The target is an IprA winged helix-turn-helix domain-containing protein from Gammaproteobacteria: MTSLLAYHTSYMVYRDDLVLQQRTYSVIRNQLLEMMLLSEETRQRVSILEYIQDRTLLSRSSILNVLSALKKGGYIAFARGGYLQNIVSLPEKF

The starting design is an 82-residue minibinder: HSEEEELEELIQRIIDENIAEQISILEEMRKAVGDSDPELRDEIYEMWDELLDGSGSASVEEFMKLAEKFLKLAEKFAEKRQ

This is the structural model for those sequences.
């Protein structure tokens, strides 16, 4: 009984964390897509971090962790200094 | 989920929060420099890229090296603004 409860508790904590990560990514994905609707001139005047931080409740570190992973995976291209240059592809779930 | 894994996650969160603060400081430094010192601006951009690459993955040792580089750049920025 005790080990079964420990298993269910551990699974519920893991599942809830995974759901929160998916929601964080979804918010950032939507913001990146909105940035691509801006003119290139405007995109080069506001950093990705500043844009997302000003429009969401996400922490800076949460935003940067996702941006770092997207860059390393080749999903987005940055201009120098953290400006959005291009979106190569954005998976719906990350 | 072991206590060791929880400690490692806490350490990584602390590292990432410090990197995020350093990036925010770099963005303020960039605004202050603007186009007046292109070499310093380029150094700020390079540090920004290095910090971003460390976010989510830097070890303690890697973070300490990043922090040392950041502090040297911040000192250089302060000296040029006197």
């Amino acid at each position: 009984m005790t080990s079964l409860l420990a298993y269910h508790t551990s699974y519920m904590v893991y599942r809830d964390d995974l759901v929160l990560q998916q929601r964080t990514y979804s918010v950032i994905r939507n913001q990146l897509l909105e940035m691509m609707l801006l003119s290139e001139e405007t995109r080069q005047r506001v950093s990705i971090l500043e844009y997302i931080q000003d429009r969401t409740l996400l922490s800076r570190s949460s935003i940067l962790n996702v941006l770092s992973a997207l860059k390393k995976g080749g999903y987005i291209a940055f201009a120098r200094g953290g400006y959005l240059q291009n979106i190569v592809s954005l998976p719906e779930k990350f | 989920h072991s206590e060791e894994e929880e400690l490692e996650e806490l350490i990584q969160r602390i590292i990432d929060e410090n990197i995020a603060e350093q990036i925010s400081i770099l963005e303020e430094m960039r605004k202050a420099v603007g186009d007046s010192d292109p070499e310093l601006r380029d150094e700020i951009y390079e540090m920004w890229d290095e910090l971003l690459d460390g976010s989510g993955s830097a070890s303690v040792e890697e973070f300490m090296k990043l922090a040392e580089k950041f502090l040297k750049l911040a000192e250089k920025f302060a000296e040029k603004r006197q």

The site on the target has a helical part, which includes Leu49, Glu50, Arg60, Ser61, Leu64, Asn65, Leu67, Ser68, Lys71 and Lys72. Beside it lie strand residues Phe78, Gly82 and Tyr83, and loop residues Ser47, Arg80 and Gly81. The binder meets this surface with its first two helices and the loop after the second. All structures and binding effects here come from computation, and none has been measured. Each trial edits the current lead, the best design so far, and is compared with it.

Should E27Q be a priority when choosing which binders to make? No, predicted binding falls sharply. Glu27, on the binder's first helix, hydrogen-bonds to the target's Ser47. With glutamine there, the binder cannot be placed on the target with confidence. The two side chains are nearly the same size, which suggests that the charged carboxylate, a stronger hydrogen-bond acceptor than an amide, is what matters.

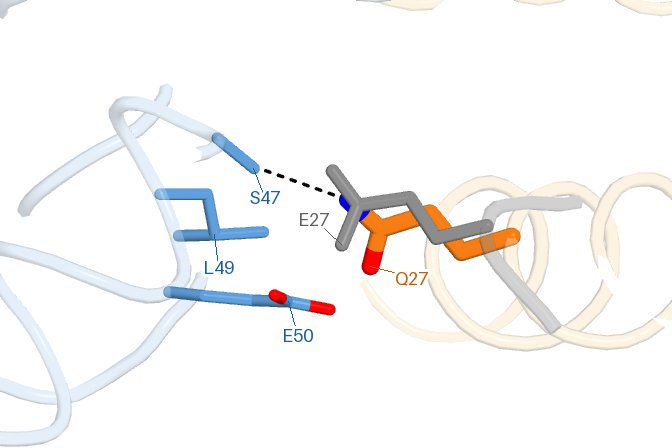
E27Q beside Ser47, Leu49 and Glu50, with the old side chain gray, the new one orange and the target's residues blue. Here and below, any dashes link polar atoms that lie close in one sampled model; the text counts only contacts that most of the models share.

Suppose someone claims that the E6L variant and the current lead bind about equally. True or false? False, the variant is predicted to bind better. Glu6, early in the first helix, has no steady contact with the target. Leucine just grazes the target's Ser10, and the binder's His1 now rests against the target's Tyr14. Such marginal contacts do not clearly explain the gain, but E6L is carried forward.

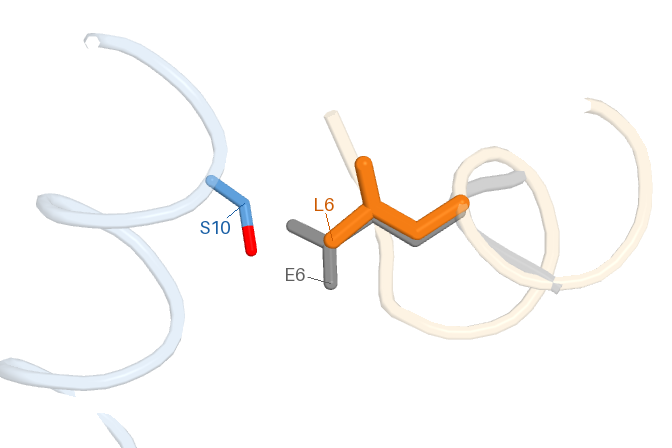
E6L near the target's Ser10, with the old binder laid onto the new pose.

Is binding impaired by making I23V and S24G together? Not at all, it is predicted to improve, and both edits join the current lead. On the first helix, valine keeps isoleucine's contact with the target's Leu64, while glycine gives up serine's hydrogen bond to the target's Arg60 and hardly reaches it. Elsewhere, the backbone of binder Ala20 bonds to Arg60, binder Asp49 bonds to the backbone of target Gly81, and binder Leu52 reaches target Leu67. Smaller side chains may let the helices settle closer, though this trial cannot divide the credit.

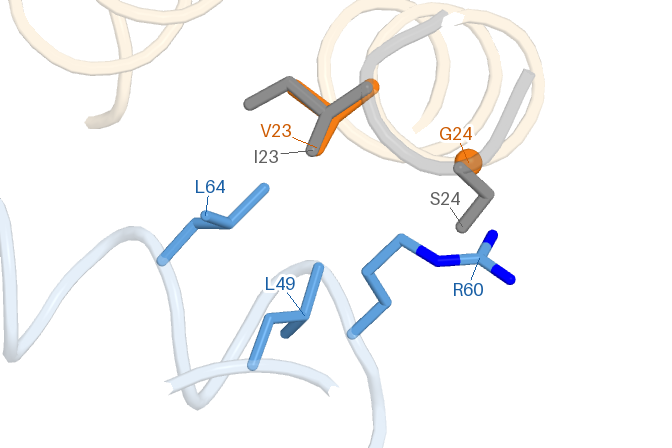
I23V and S24G, with the target's Leu49, Arg60 and Leu64.

True or false: the E27W variant binds less tightly than the current lead? True, and the predicted loss is large. The binder's Glu27 bonds to the target's Ser47 and lies against its Leu49. Tryptophan leans on Ser47 and Glu50 without that bond. Despite new contacts elsewhere, binder Arg30 loses its hold on target Tyr83, and binder Asp49 its bond to Gly81. As with glutamine, the missing carboxylate is a likely cause, perhaps compounded here by bulk.

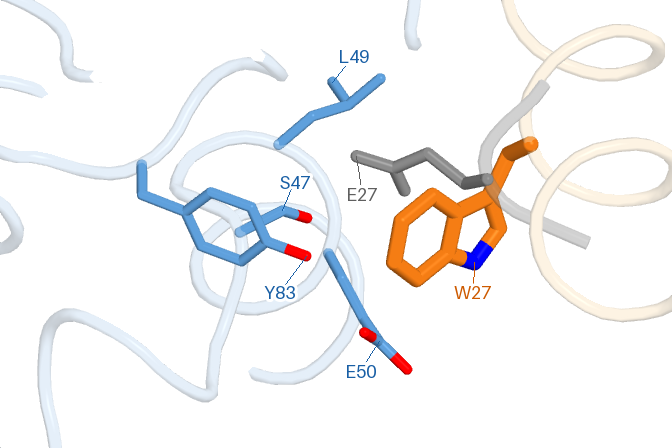
E27W among the target's Ser47, Leu49, Glu50 and Tyr83.

With G24S, is binding tightened or loosened? Loosened, going by the prediction. Restoring serine to the binder brings back its hydrogen bond to the target's Arg60, but the bond from the binder's Ala20 backbone to that arginine disappears. Binder Glu27 also leaves target Leu49, and binder Tyr45 leaves target Tyr83. This isolates a benefit of Gly24, and suggests that a close fit is worth more here than serine's hydrogen bond.

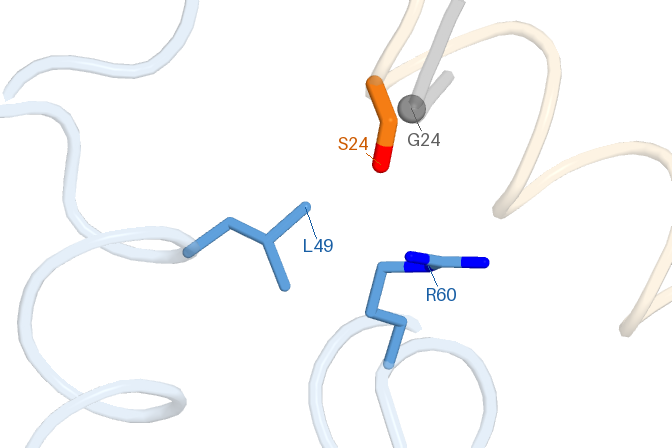
G24S beside the target's Leu49 and Arg60.

Consider L52I. Does it raise, lower or preserve binding? It lowers predicted binding. Leu52, on the binder's second helix, nestles among the target's Leu64, Leu67, Ser68 and Phe78, and its backbone bonds to Ser68. Isoleucine keeps all of this except the contact with Leu67. It is just as hydrophobic but branches nearer the backbone, so its shape probably fills this pocket less well.

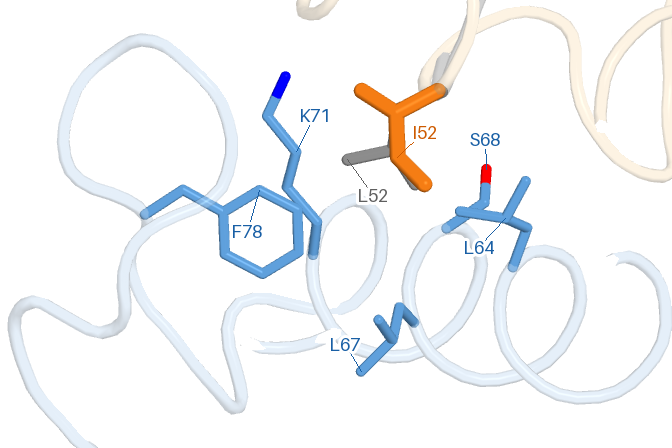
L52I among the target's Leu64, Leu67, Ser68, Lys71 and Phe78.

Does Y45S deserve priority among the binders to make? Yes, predicted binding rises, and the edit is carried forward. Tyr45, on the second helix, spreads over the target's Arg80, Gly81 and Tyr83, whereas serine touches only Arg80. In exchange, binder Trp48 gains contact with target Leu64, and binder Asp49 with Arg80. Removing the ring may allow the neighboring residues to seat better.

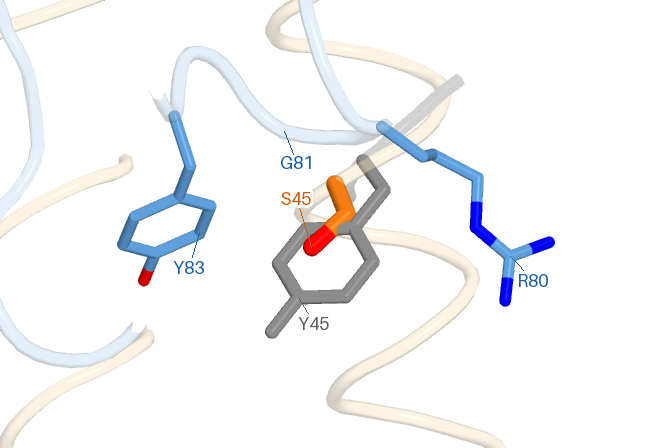
Y45S beside the target's Arg80, Gly81 and Tyr83.

The R30E variant and the current lead bind about equally: true or false? False, the variant is predicted to bind far worse. From the binder's first helix, Arg30 hydrogen-bonds to the backbone of target Gly81 and to Tyr83, and also lies against that tyrosine. With glutamate, no reliable bound arrangement emerges. It is shorter, opposite in charge and unable to donate hydrogen bonds, so it probably cannot do arginine's job.

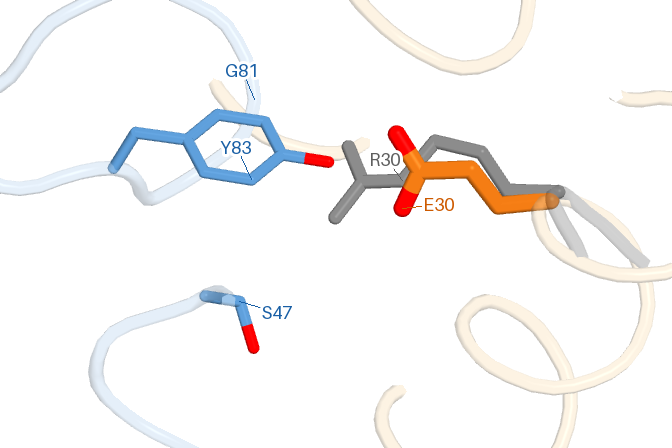
R30E near the target's Ser47, Gly81 and Tyr83, with the variant laid onto the earlier design's pose.

Does L52Y impair binding? Yes, severely, according to the prediction. Tyrosine retains the contacts of the binder's leucine with target Leu64, Leu67, Ser68 and Phe78, reaches Lys71, and hydrogen-bonds to the backbone of Leu67 and Ser68. However, binder Trp48 and Ser55 both lose touch with Leu64, and Ser55 loses its bond to the backbone of target Asn65. The larger ring seems to make its own contacts by pushing its neighbors away.

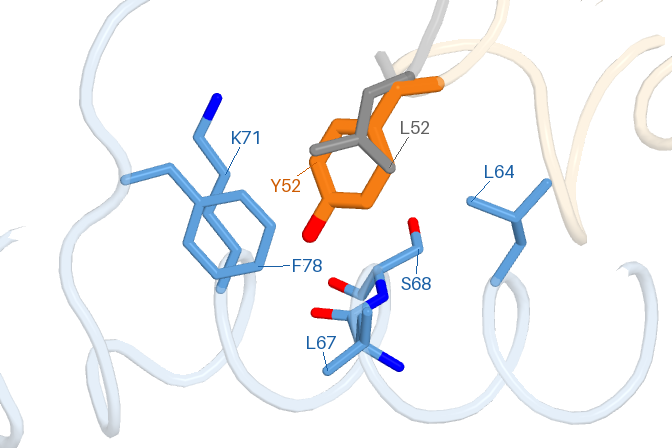
L52Y among the target's Leu64, Leu67, Ser68, Lys71 and Phe78.

Is it true that the S45G variant binds less tightly than the current lead? No, predicted binding is roughly equal, and Ser45 stays. The binder's serine touches the target's Arg80, while glycine only brushes Arg80 and Gly81. Since the serine side chain appears dispensable, the earlier gain at this position probably came from removing tyrosine's bulk.

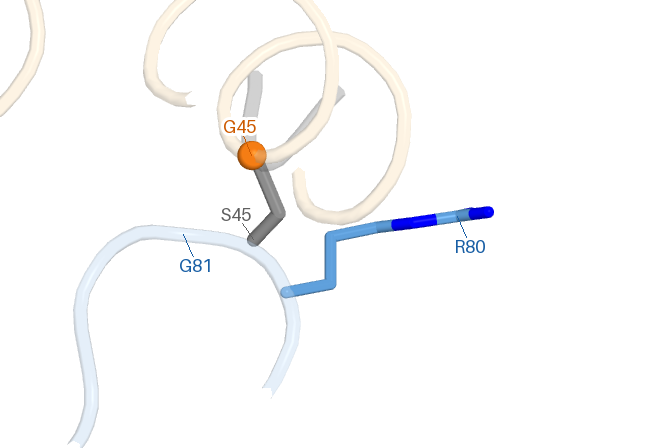
S45G beside the target's Arg80 and Gly81.

Does D49L tighten binding or loosen it? It loosens it greatly in the prediction. Asp49, on the binder's second helix, lies along the target's Arg80 and hydrogen-bonds to the backbone of Gly81. Leucine touches Arg80 and Phe78 but cannot make that bond. Binder Trp48 gains contacts with the target's Leu49 and Phe78, and binder Ser45 forms a backbone bond with Gly81, yet these do not compensate. A backbone group beside a positive arginine plausibly suits a small acidic partner better than a greasy one.

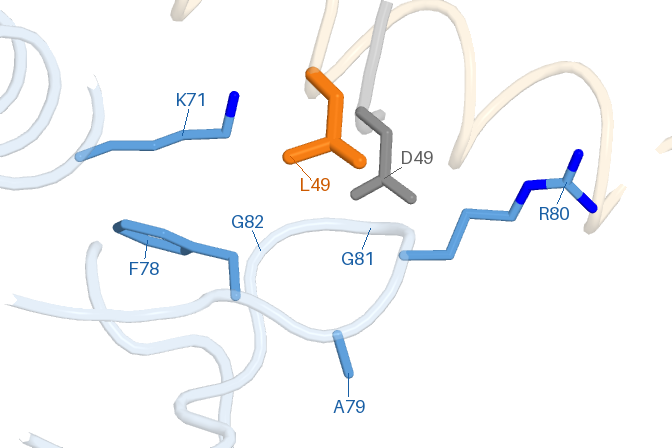
D49L with the target's Lys71, Phe78, Ala79, Arg80, Gly81 and Gly82.

Take S57L. Is binding raised, lowered or preserved? It is predicted to be preserved, so the current lead is unchanged. Ser57, in the binder's loop after the second helix, hydrogen-bonds to the target's Lys72, and leucine rests against that lysine instead. Lysine offers both a charged tip and a hydrocarbon stem, which may be why either kind of partner serves.

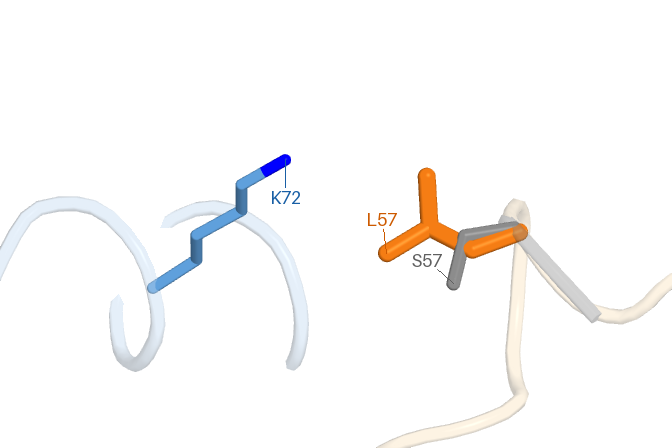
S57L beside the target's Lys72.

Should V23R be near the front of the queue? No, predicted binding drops steeply. The binder's Val23 makes a hydrophobic contact with the target's Leu64, as isoleucine did before it. With arginine, the binder has no dependable placement on the target. A long, charged side chain is probably hard to accommodate against this nonpolar patch.

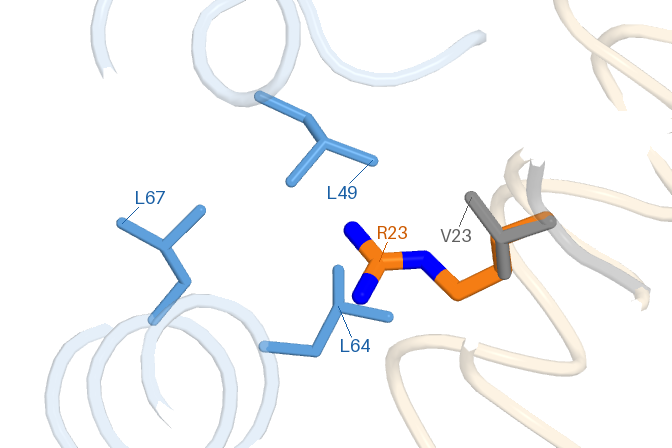
V23R near the target's Leu49, Leu64 and Leu67, with the variant laid onto the earlier design's pose.

Is it true that the L52V variant and the current lead bind about equally? No, the variant is expected to bind worse. Valine keeps the binder's contact and backbone bond with target Ser68 but falls short of Leu64, Leu67 and Phe78. Binder Trp48 also trades Leu64 for Phe78. With valine apparently too short, isoleucine differently branched and tyrosine too large, leucine looks the best fit of those tried.

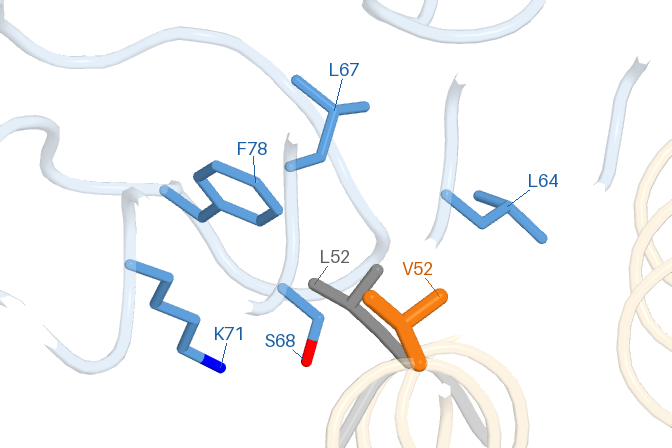
L52V among the target's Leu64, Leu67, Ser68, Lys71 and Phe78.

Is binding impaired by R30Q? Yes, the prediction shows a plain loss. Where the binder's arginine engages the target's Gly81 and Tyr83, glutamine makes no lasting contact. It can donate hydrogen bonds but probably lacks the reach. The loss is milder than with glutamate, suggesting that a negative charge here adds a penalty of its own.

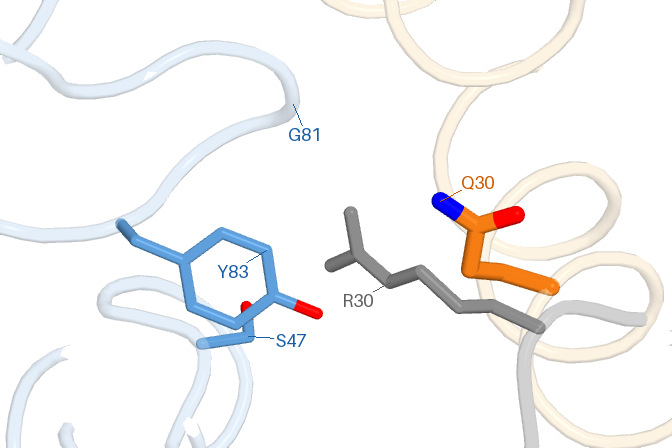
R30Q near the target's Ser47, Gly81 and Tyr83.

True or false: the R30Y variant binds less tightly than the current lead? True, it is predicted to bind much less tightly. Tyrosine touches the target's Gly81 but reproduces none of arginine's hydrogen bonds. Binder Trp48 gains target Phe78 while losing Leu64 and Gly81, and binder Asp49 comes away from target Arg80. Size alone evidently does not replace a long, flexible side chain with a positive, hydrogen-donating tip.

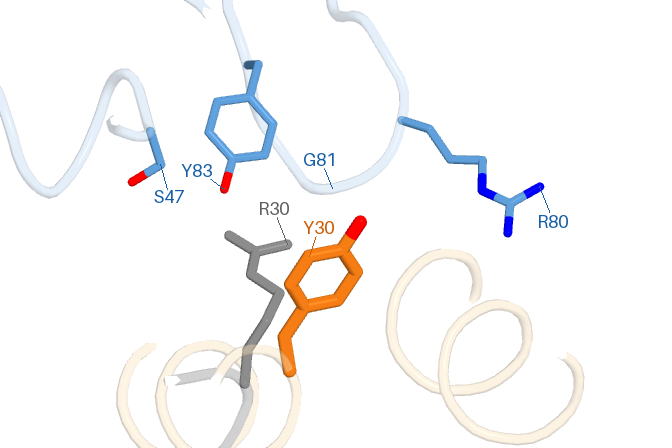
R30Y with the target's Ser47, Arg80, Gly81 and Tyr83.

With A20N and S55G together, is binding tightened or loosened? Much loosened, by the look of the prediction. On the first helix, Ala20 sits against the target's Arg60 and Ser61. Asparagine keeps the backbone bond to Arg60, shifts its packing to Ser61 and Leu64, and adds hydrogen bonds to Ser61 and Asn65. In the binder's loop, glycine keeps a backbone bond to target Ser68 and adds one to Lys72, but gives up serine's contacts with Leu64 and Asn65. Binder Trp48 and Leu52 also lose Leu64, binder Glu17 loses its bond to Ser61, and binder Glu27 ends up near the like-charged target Glu50. Disturbed packing around Leu64 may explain the loss, but neither edit can be blamed separately.

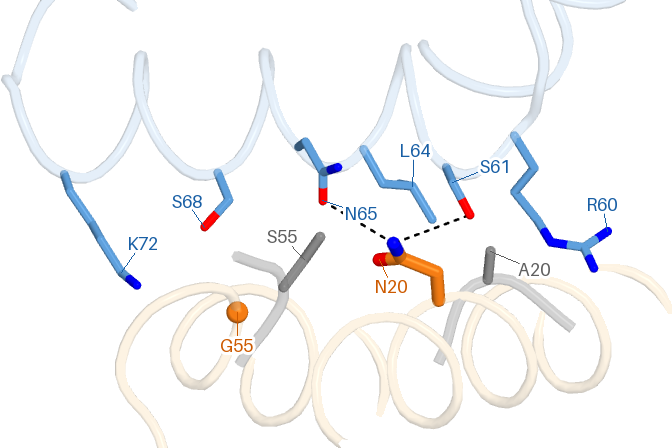
A20N and S55G with the target's Arg60, Ser61, Leu64, Asn65, Ser68 and Lys72.

The best design overall carries E6L, I23V, S24G and Y45S, has a confidently modelled interface, and is predicted to bind far better than the starting design: HSEEELLEELIQRIIDENIAEQVGILEEMRKAVGDSDPELRDEISEMWDELLDGSGSASVEEFMKLAEKFLKLAEKFAEKRQ

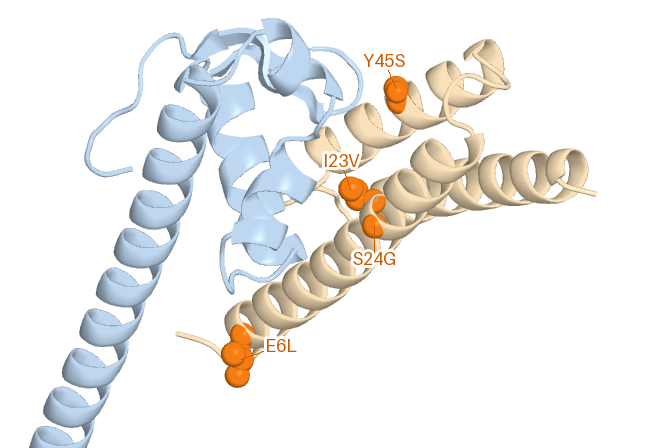
The whole final complex, with the target pale blue, the binder pale orange and the side chains that differ from the start shown as orange spheres.

For this target, the predictions favor a snug hydrophobic center flanked by specific polar contacts. Binder Leu52 fills the pocket formed by target Leu64, Leu67, Ser68 and Phe78, with binder Val23, Trp48 and Ser55 also gathered around Leu64. The preferred polar residues on the binder are glutamate at 27 for target Ser47, arginine at 30 for target Gly81 and Tyr83, and aspartate at 49 for the Gly81 backbone. Salt bridges from binder Lys31, Glu46 and Asp53 to target Glu50, Arg80 and Lys71, respectively, are also modelled, though untested by any edit.

The predictions also favor little bulk at binder positions 24 and 45, with glycine at the first and serine or glycine at the second. Leucine does better than glutamate at 6, for unclear reasons, and 57 accepts serine or leucine. They argue against arginine at 23, a different size or branching at 52, replacing the charged residues at 27, 30 and 49, and combining asparagine at 20 with glycine at 55. Above all, they discourage adding local contacts at the cost of the surrounding fit.